The target was FabZ from Thermotoga sp., the 3-hydroxyacyl-[acyl-carrier-protein] dehydratase of bacterial fatty acid synthesis. Its site combined a largely hydrophobic surface of helices and loops with an adjoining strand bearing several charged residues.

Target sequence: MNIDYVKSILPHRYPFLLVDGVIEESEDRIVAFKNISISDPVFQGHFPEYPIYPGVLIVEGLAQTAGILLLKSVEGIPLFLGIDEARFKKEVRPGDRLIYEVRKLGEKLGTVQVEGVAKVDDKIVAKARLLLGVKKK

The starting design was a helical minibinder of 92 residues: SSEEEKLVEEIRKAMEKVKKLAKKGHRKALYQLFFGFAPPGAKDPELDPKVMKALKRLMFLMLELFFKFMANPNDPEVRKAMEKVRRLIEAA

The predicted pose of the binder on its target:
């Protein structure tokens, strides 16, 4: 599933949309990706001499991926409510294909907890537990 | 502008709070959120609800900074804010 699918579900647009496509999707699990390009706007300043993808943007990509999963069953605006855990293991650099693997852990009090794992070349680069909600019309 | 200056100050305050609450490992957390890496042998912060709350606040502030940068990467005030935060983390 390509970028047109992602844009049909998520409200985010350039330069805030951080998911290029969806590889796999079920009711409680999603695998998505972003190609990390030297042309991404963040690399104009982070850093010219040593481009690296910021850790907070990896987590945001996981949250947007989770948003695709949630918005399939509920209409609205996805809300990134919090982080219970985050761990970063390896640099992400231009040329990397960043894989987002997100699974739903459960729901409580109108919110959804997910586990997100980001990978490059089948190696974990980051892991987080996120709390999300949906603002209805 | 005062908006970017306020954001940098909020980030500085959030960093100080993480440093005070975590005792150890705050530098690793700051580096990973902003730079995307940490030096080998850097210690993780202790799992403490107060530390995690402070890290959550810091992460959302840093996310706001990066979004401002990506929307206007040539804006001198946004670039200045990014450089100030970089220096704060390197000095941590």
């Amino acid at each position: 599933m390509n970028i047109d699918y992602v844009k049909s579900i998520l409200p985010h647009r350039y330069p805030f949309l951080l998911v290029d496509g969806v590889i796999e999707e079920s009711e409680d699990r999603i695998v998505a990706f972003k190609n990390i390009s030297i042309s991404d706007p963040v690399f104009q300043g982070h850093f010219p001499e040593y481009p690296i993808y910021p850790g907070v943007l990896i987590v945001e990509g996981l949250a947007q991926t989770a948003g695709i999963l949630l918005l399939k069953s509920v209409e609205g605006i996805p809300l990134f409510l919090g982080i219970d855990e985050a761990r970063f293991k390896k640099e992400v650099r231009p040329g990397d294909r960043l894989i987002y693997e997100v699974r739903k852990l459960g729901e409580k009090l109108g919110t959804v907890q997910v586990e997100g794992v980001a990978k490059v070349d089948d190696k974990i680069v980051a892991k987080a537990r996120l709390l999300l909600g949906v603002k209805k019309k | 502008s005062s908006e970017e200056e306020k954001l940098v100050e909020e980030i500085r305050k959030a960093m100080e709070k993480v440093k005070k609450l975590a005792k150890k490992g705050h530098r690793k957390a700051l580096y990973q959120l902003f730079f995307g890496f940490a030096p080998p042998g850097a210690k993780d912060p202790e799992l403490d609800p107060k530390v995690m709350k402070a890290l959550k606040r810091l992460m959302f502030l840093m996310l706001e900074l990066f979004f401002k940068f990506m929307a206007n990467p040539n804006d001198p005030e946004v670039r200045k804010a990014m450089e100030k935060v970089r220096r704060l983390i390197e000095a941590a």

All structures and binding outcomes described here were computed rather than measured. Each trial made substitutions in the best binder so far, termed the reference.

## Trial 1

The substitutions were F to A at position 69, which contacted target V42, Q44 and G45, and R to V at position 86, beside target F47. The variant behaved in the predictions as a compromised binder. Valine retained its neighbour, but alanine made no stable contact, suggesting that the lost ring had supplied useful packing.

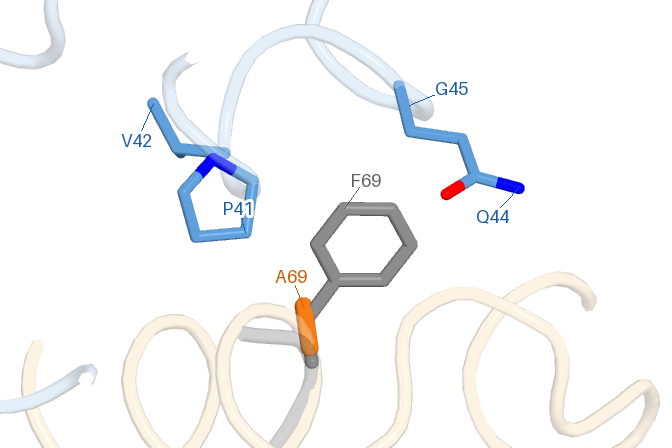
F (gray) to A (orange) at position 69, with target P41, V42, Q44 and G45 in blue. Here and below, any dashes link polar atoms that lie close in one sampled model; the description keeps to bonds found in a majority of the models.

## Trial 2

Three phenylalanines were replaced: F to L at position 35, F to W at 60 and F to N at 67. They had touched target F47, F80/G82 and F16/E60, respectively. Once these substitutions were made, the modelled interaction was undermined. Leucine added target I52, but tryptophan found no steady partner and asparagine kept only F16. Poorer hydrophobic packing along the binder's third helix was a plausible cause.

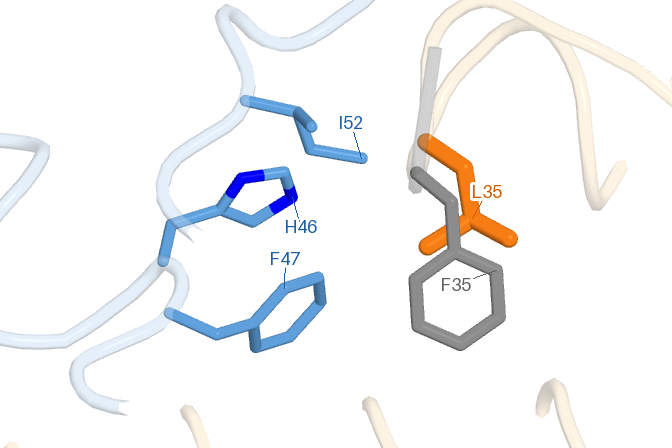
F to L at position 35, with target H46, F47 and I52.

## Trial 3

This trial combined M to F at position 62, F to S at 66 and F to V at 67. The original residues met target V56, V42/H46/P54/V56 and F16/E60, respectively. Here the substitutions sharply lowered predicted binding. The new residues at 62 and 66 merely grazed the target, and valine touched only target F16. Removing two adjacent rings may have sacrificed too much nonpolar surface.

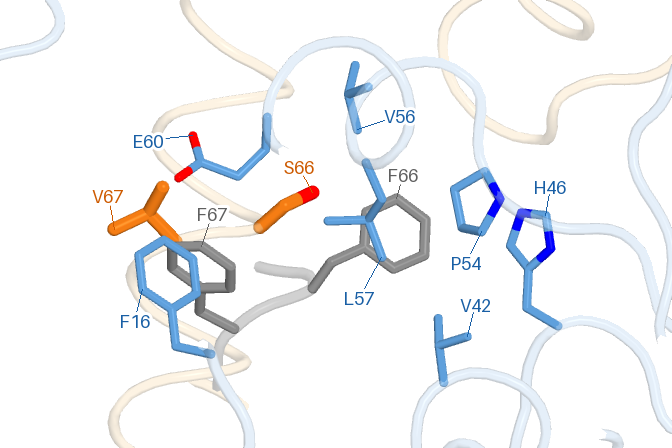
F to S at position 66 and F to V at 67, with target residues including F16, H46, V56 and L57.

## Trial 4

The binder received L to H at position 33, M to W at 70 and A to Y at 71. Leucine had packed against target V56 and F88, with backbone hydrogen bonds to G55 and V56. Methionine lay among target P15, P41, V42 and L57, and alanine beside F16. The combination appeared highly detrimental to predicted binding. No reliable bound arrangement emerged, so contacts could not explain the loss, although crowding was possible.

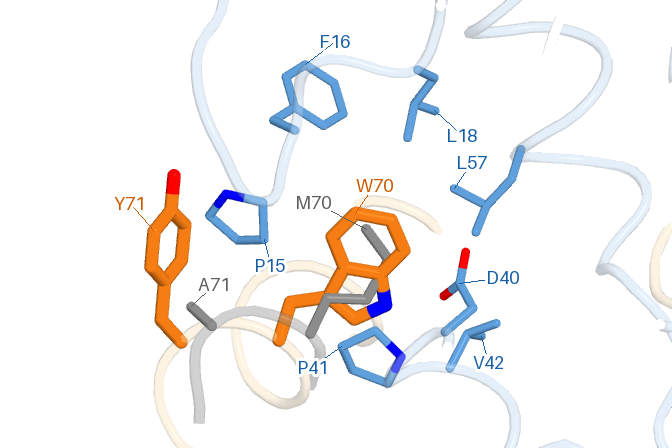
M to W at position 70 and A to Y at 71, with target residues including P15, F16, P41 and L57.

## Trial 5

The single substitution was M to Y at position 52, which rested against target D84. Were the binder to adopt it, essentially no change in binding would be expected. Tyrosine also reached target E85, but contact with these acidic residues probably buried little hydrophobic surface. The starting design remained the reference.

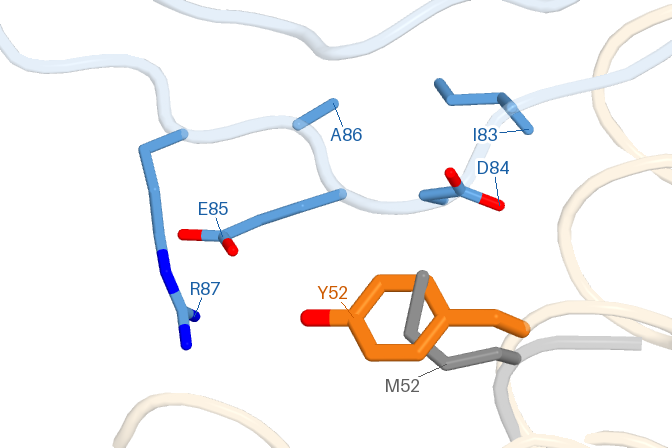
M to Y at position 52, with target I83 through R87.

## Trial 6

F to L at position 35, beside target F47, was paired with F to V at 66, which touched target V42, H46, P54 and V56. Versus the reference, the variant was predicted to be the stronger binder, and it was carried forward. Leucine kept target F47, while valine and the neighbouring binder F67 both reached target L57. A compact nonpolar residue may have let the third helix settle better, though this trial did not separate the substitutions.

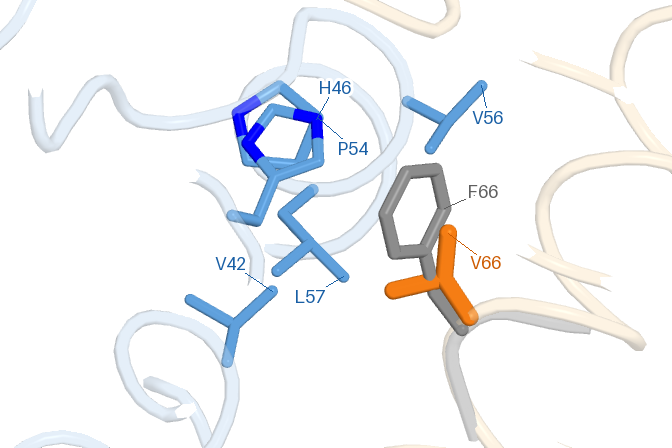
F to V at position 66, with target V42, H46, P54, V56 and L57.

## Trial 7

The substitutions were H to K at position 26, Q to W at 32 and P to V at 45. Histidine had no stable partner, glutamine hydrogen-bonded to the backbones of target G55 and F88, and the proline backbone bonded to target R87. The variant behaved computationally as a binder equivalent to the reference and was not retained. Tryptophan spread across target F88 to E91, valine met A86, and lysine stayed unengaged. The added packing perhaps offset the lost bonds to F88 and R87.

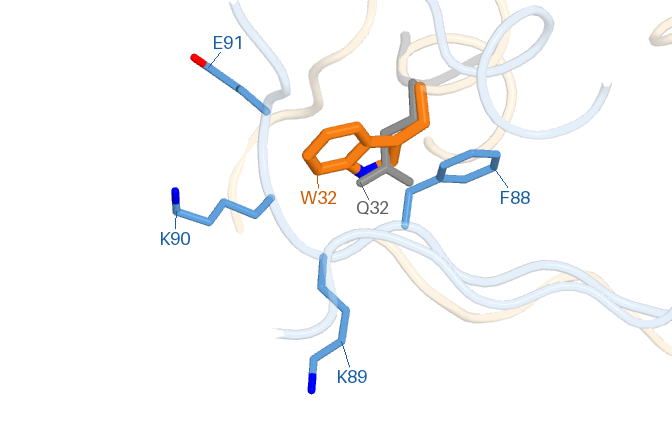
Q to W at position 32, with target F88, K89, K90 and E91.

## Trial 8

Next came F to E at position 37, L to H at 63 and M to W at 70. The old residues contacted target I52/E91, V56/E60 and P15/P41/V42/L57, respectively. Once these were replaced, the predicted interaction was severely undermined. The binder could not be placed reliably, leaving the cause uncertain. Tryptophan at 70, shared with trial 4, was one suspect, as was repulsion between the new glutamate and target E91.

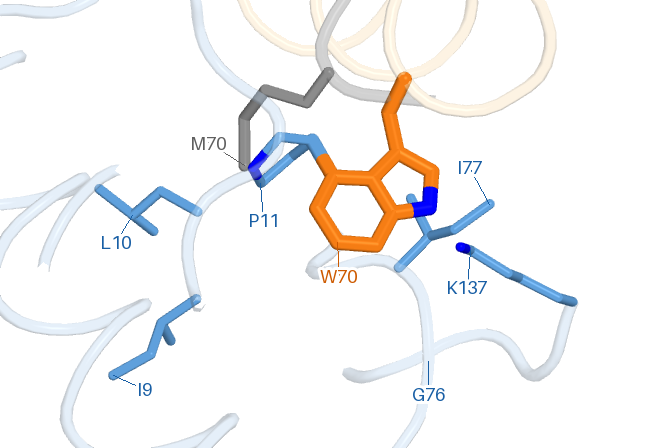
M to W at position 70, with the old binder superimposed on the new pose and target I9, L10, P11, G76, I77 and K137.

## Trial 9

This trial made Q to D at position 32, which contacted target G55 and F88, and two loop substitutions: D to E at 44, salt-bridged to target R87, and L to Y at 47, against target E85 and R87. Here the substitutions raised predicted binding, and all three entered the reference.

Aspartate kept the G55 bond but lost that to the F88 backbone, which binder K28 now engaged. Glutamate preserved the salt bridge, while tyrosine retained leucine's contacts and hydrogen-bonded to the backbone of target A86. Better polar pairing along the strand probably helped, although no single substitution could be credited.

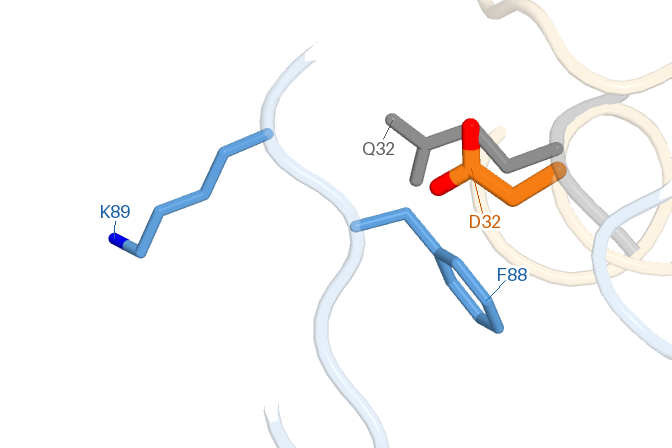
Q to D at position 32, with target F88 and K89.

## Trial 10

The substitutions were L to Y at position 33, F to S at 34 and M to W at 62. The leucine backbone had bonded to target G55 and V56 and the phenylalanine backbone to H46, while methionine only brushed V56. The set appeared strongly detrimental to modelled binding. Serine and tryptophan added contacts with target H46, but the backbone bonds from binder positions 32 and 33 disappeared. The larger rings may have displaced the second helix.

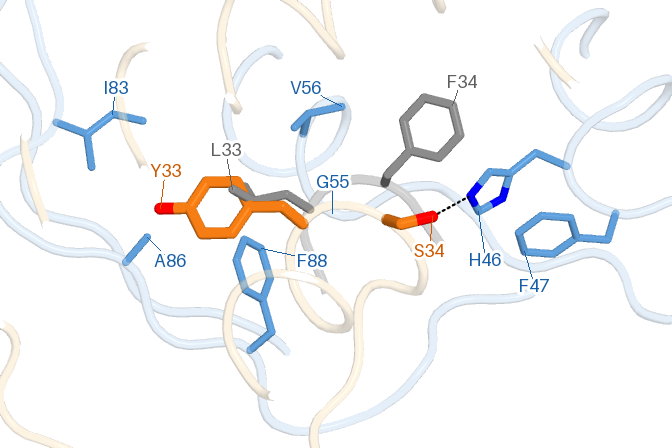
L to Y at position 33 and F to S at 34, with target residues including H46, G55, V56 and F88.

## Trial 11

M to W at position 59 altered a residue lying among target V56, V59, F80 and I83. Were the binder to take it on, the predicted result would be a large loss of binding. Tryptophan kept those neighbours and added target E60, but binder F37 lost target I52, and binder R79 its bond to target Q44. The rigid indole probably fitted less well than flexible methionine, shifting the binder.

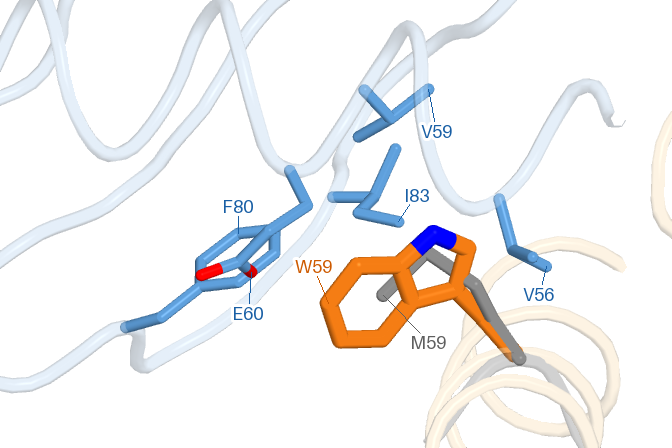
M to W at position 59, with target V56, V59, E60, F80 and I83.

## Trial 12

L to F at position 35 restored the original residue beside target F47. Versus the reference, the variant was predicted to be about equally good, and leucine stayed. Phenylalanine touched the same partner, suggesting that either hydrophobe sufficed and that the gain in trial 6 came mainly from valine at 66.

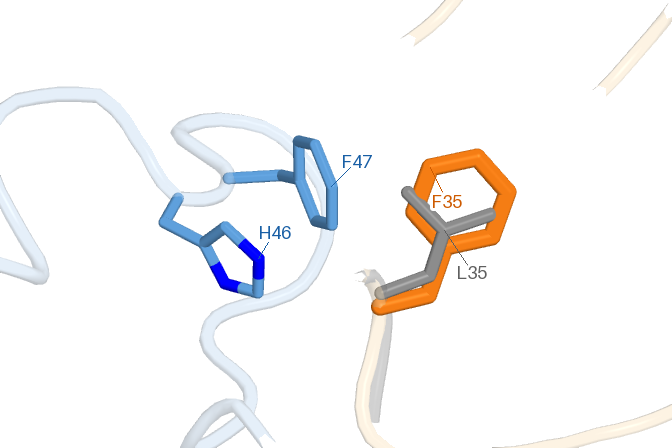
L to F at position 35, with target H46 and F47.

## Trial 13

K to T at position 56 replaced a lysine that touched target L81 and G82 and hydrogen-bonded to the L81 backbone. The variant behaved in the predictions as a slightly improved binder and became the reference. Threonine kept G82 and bonded instead to the backbone of target I83, while binder F60 gained target L81 and G82. The shorter side chain may have allowed closer approach to the strand.

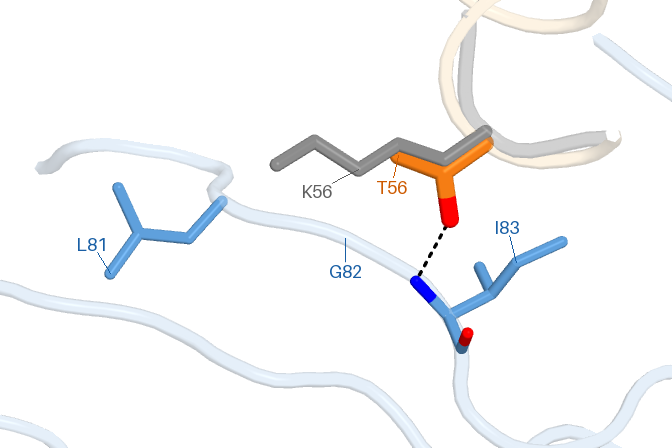
K to T at position 56, with target L81, G82 and I83.

## Trial 14

The binder received Y to L at position 47, T to R at 56 and V to L at 66. The old residues engaged target E85/A86/R87, G82/I83 and L57, respectively. Once the substitutions were made, the computed interaction was weakened. Position 47 lost its hydrogen bonds, arginine bonded to target L81, and leucine at 66 added target P54 and V56. Binder F60 and F67 both lost contacts, so longer side chains at 56 and 66 may have held the helix away.

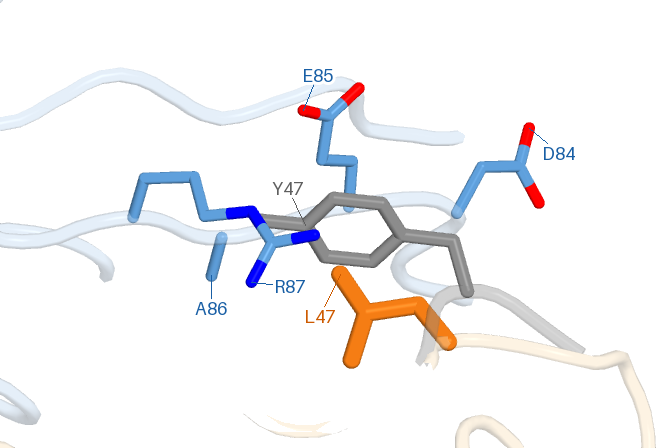
Y to L at position 47, with target D84, E85, A86 and R87.

## Trial 15

This trial combined L to V at position 33, which packed against target V56 and F88; E to W at 44, salt-bridged to target R87; and F to Y at 69, against target V42, Q44 and G45. Here the substitutions greatly lowered predicted binding. Valine kept the backbone bonds but lost the packing, and tryptophan traded the salt bridge for contact with target A86 to F88. These losses probably outweighed tyrosine's new bond to the G45 backbone.

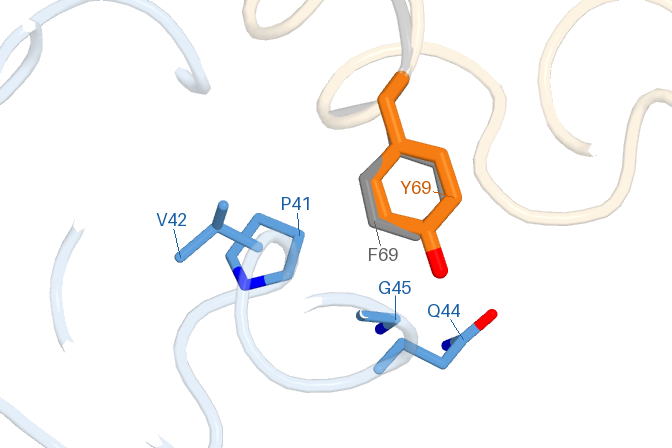
F to Y at position 69, with target P41, V42, Q44 and G45.

## The final design and the target's preferences

The best design, from trial 13, carried D32, L35, E44, Y47, T56 and V66 and was predicted to bind far better than the starting design.

Final sequence: SSEEEKLVEEIRKAMEKVKKLAKKGHRKALYDLFLGFAPPGAKEPEYDPKVMKALTRLMFLMLELVFKFMANPNDPEVRKAMEKVRRLIEAA

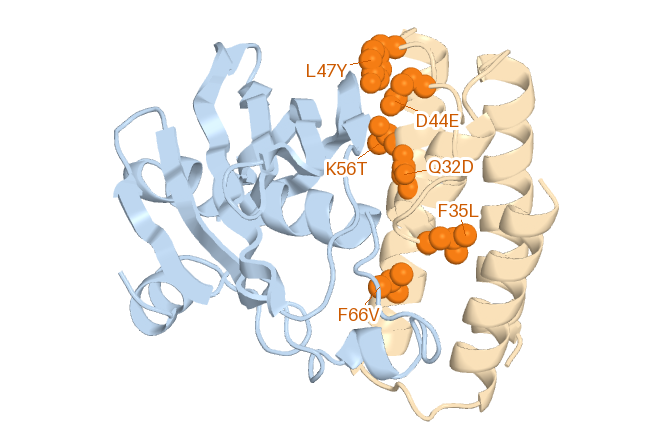
The final complex, with the target pale blue, the binder pale orange and the substituted side chains as orange spheres.

The predictions favored a hydrophobic face on the binder's third helix, comprising M59, F60, L63, F67, F69 and M70, with compact valine at 66 and short, hydrogen-bonding threonine at 56. They also favored backbone bonds from binder D32 and L33 to target G55 and V56, with leucine providing packing. Along the target strand, the preferred combination included an acidic residue at binder position 44, facing target R87, and tyrosine at 47. Binder position 35 accepted leucine or phenylalanine, and 52 methionine or tyrosine.

The clearest substitution to avoid was tryptophan at 59. On evidence from combined substitutions only, the predictions also disfavored replacing leucine at 33, placing aromatic bulk at 62 or 70, and removing the rings at 67 or 69.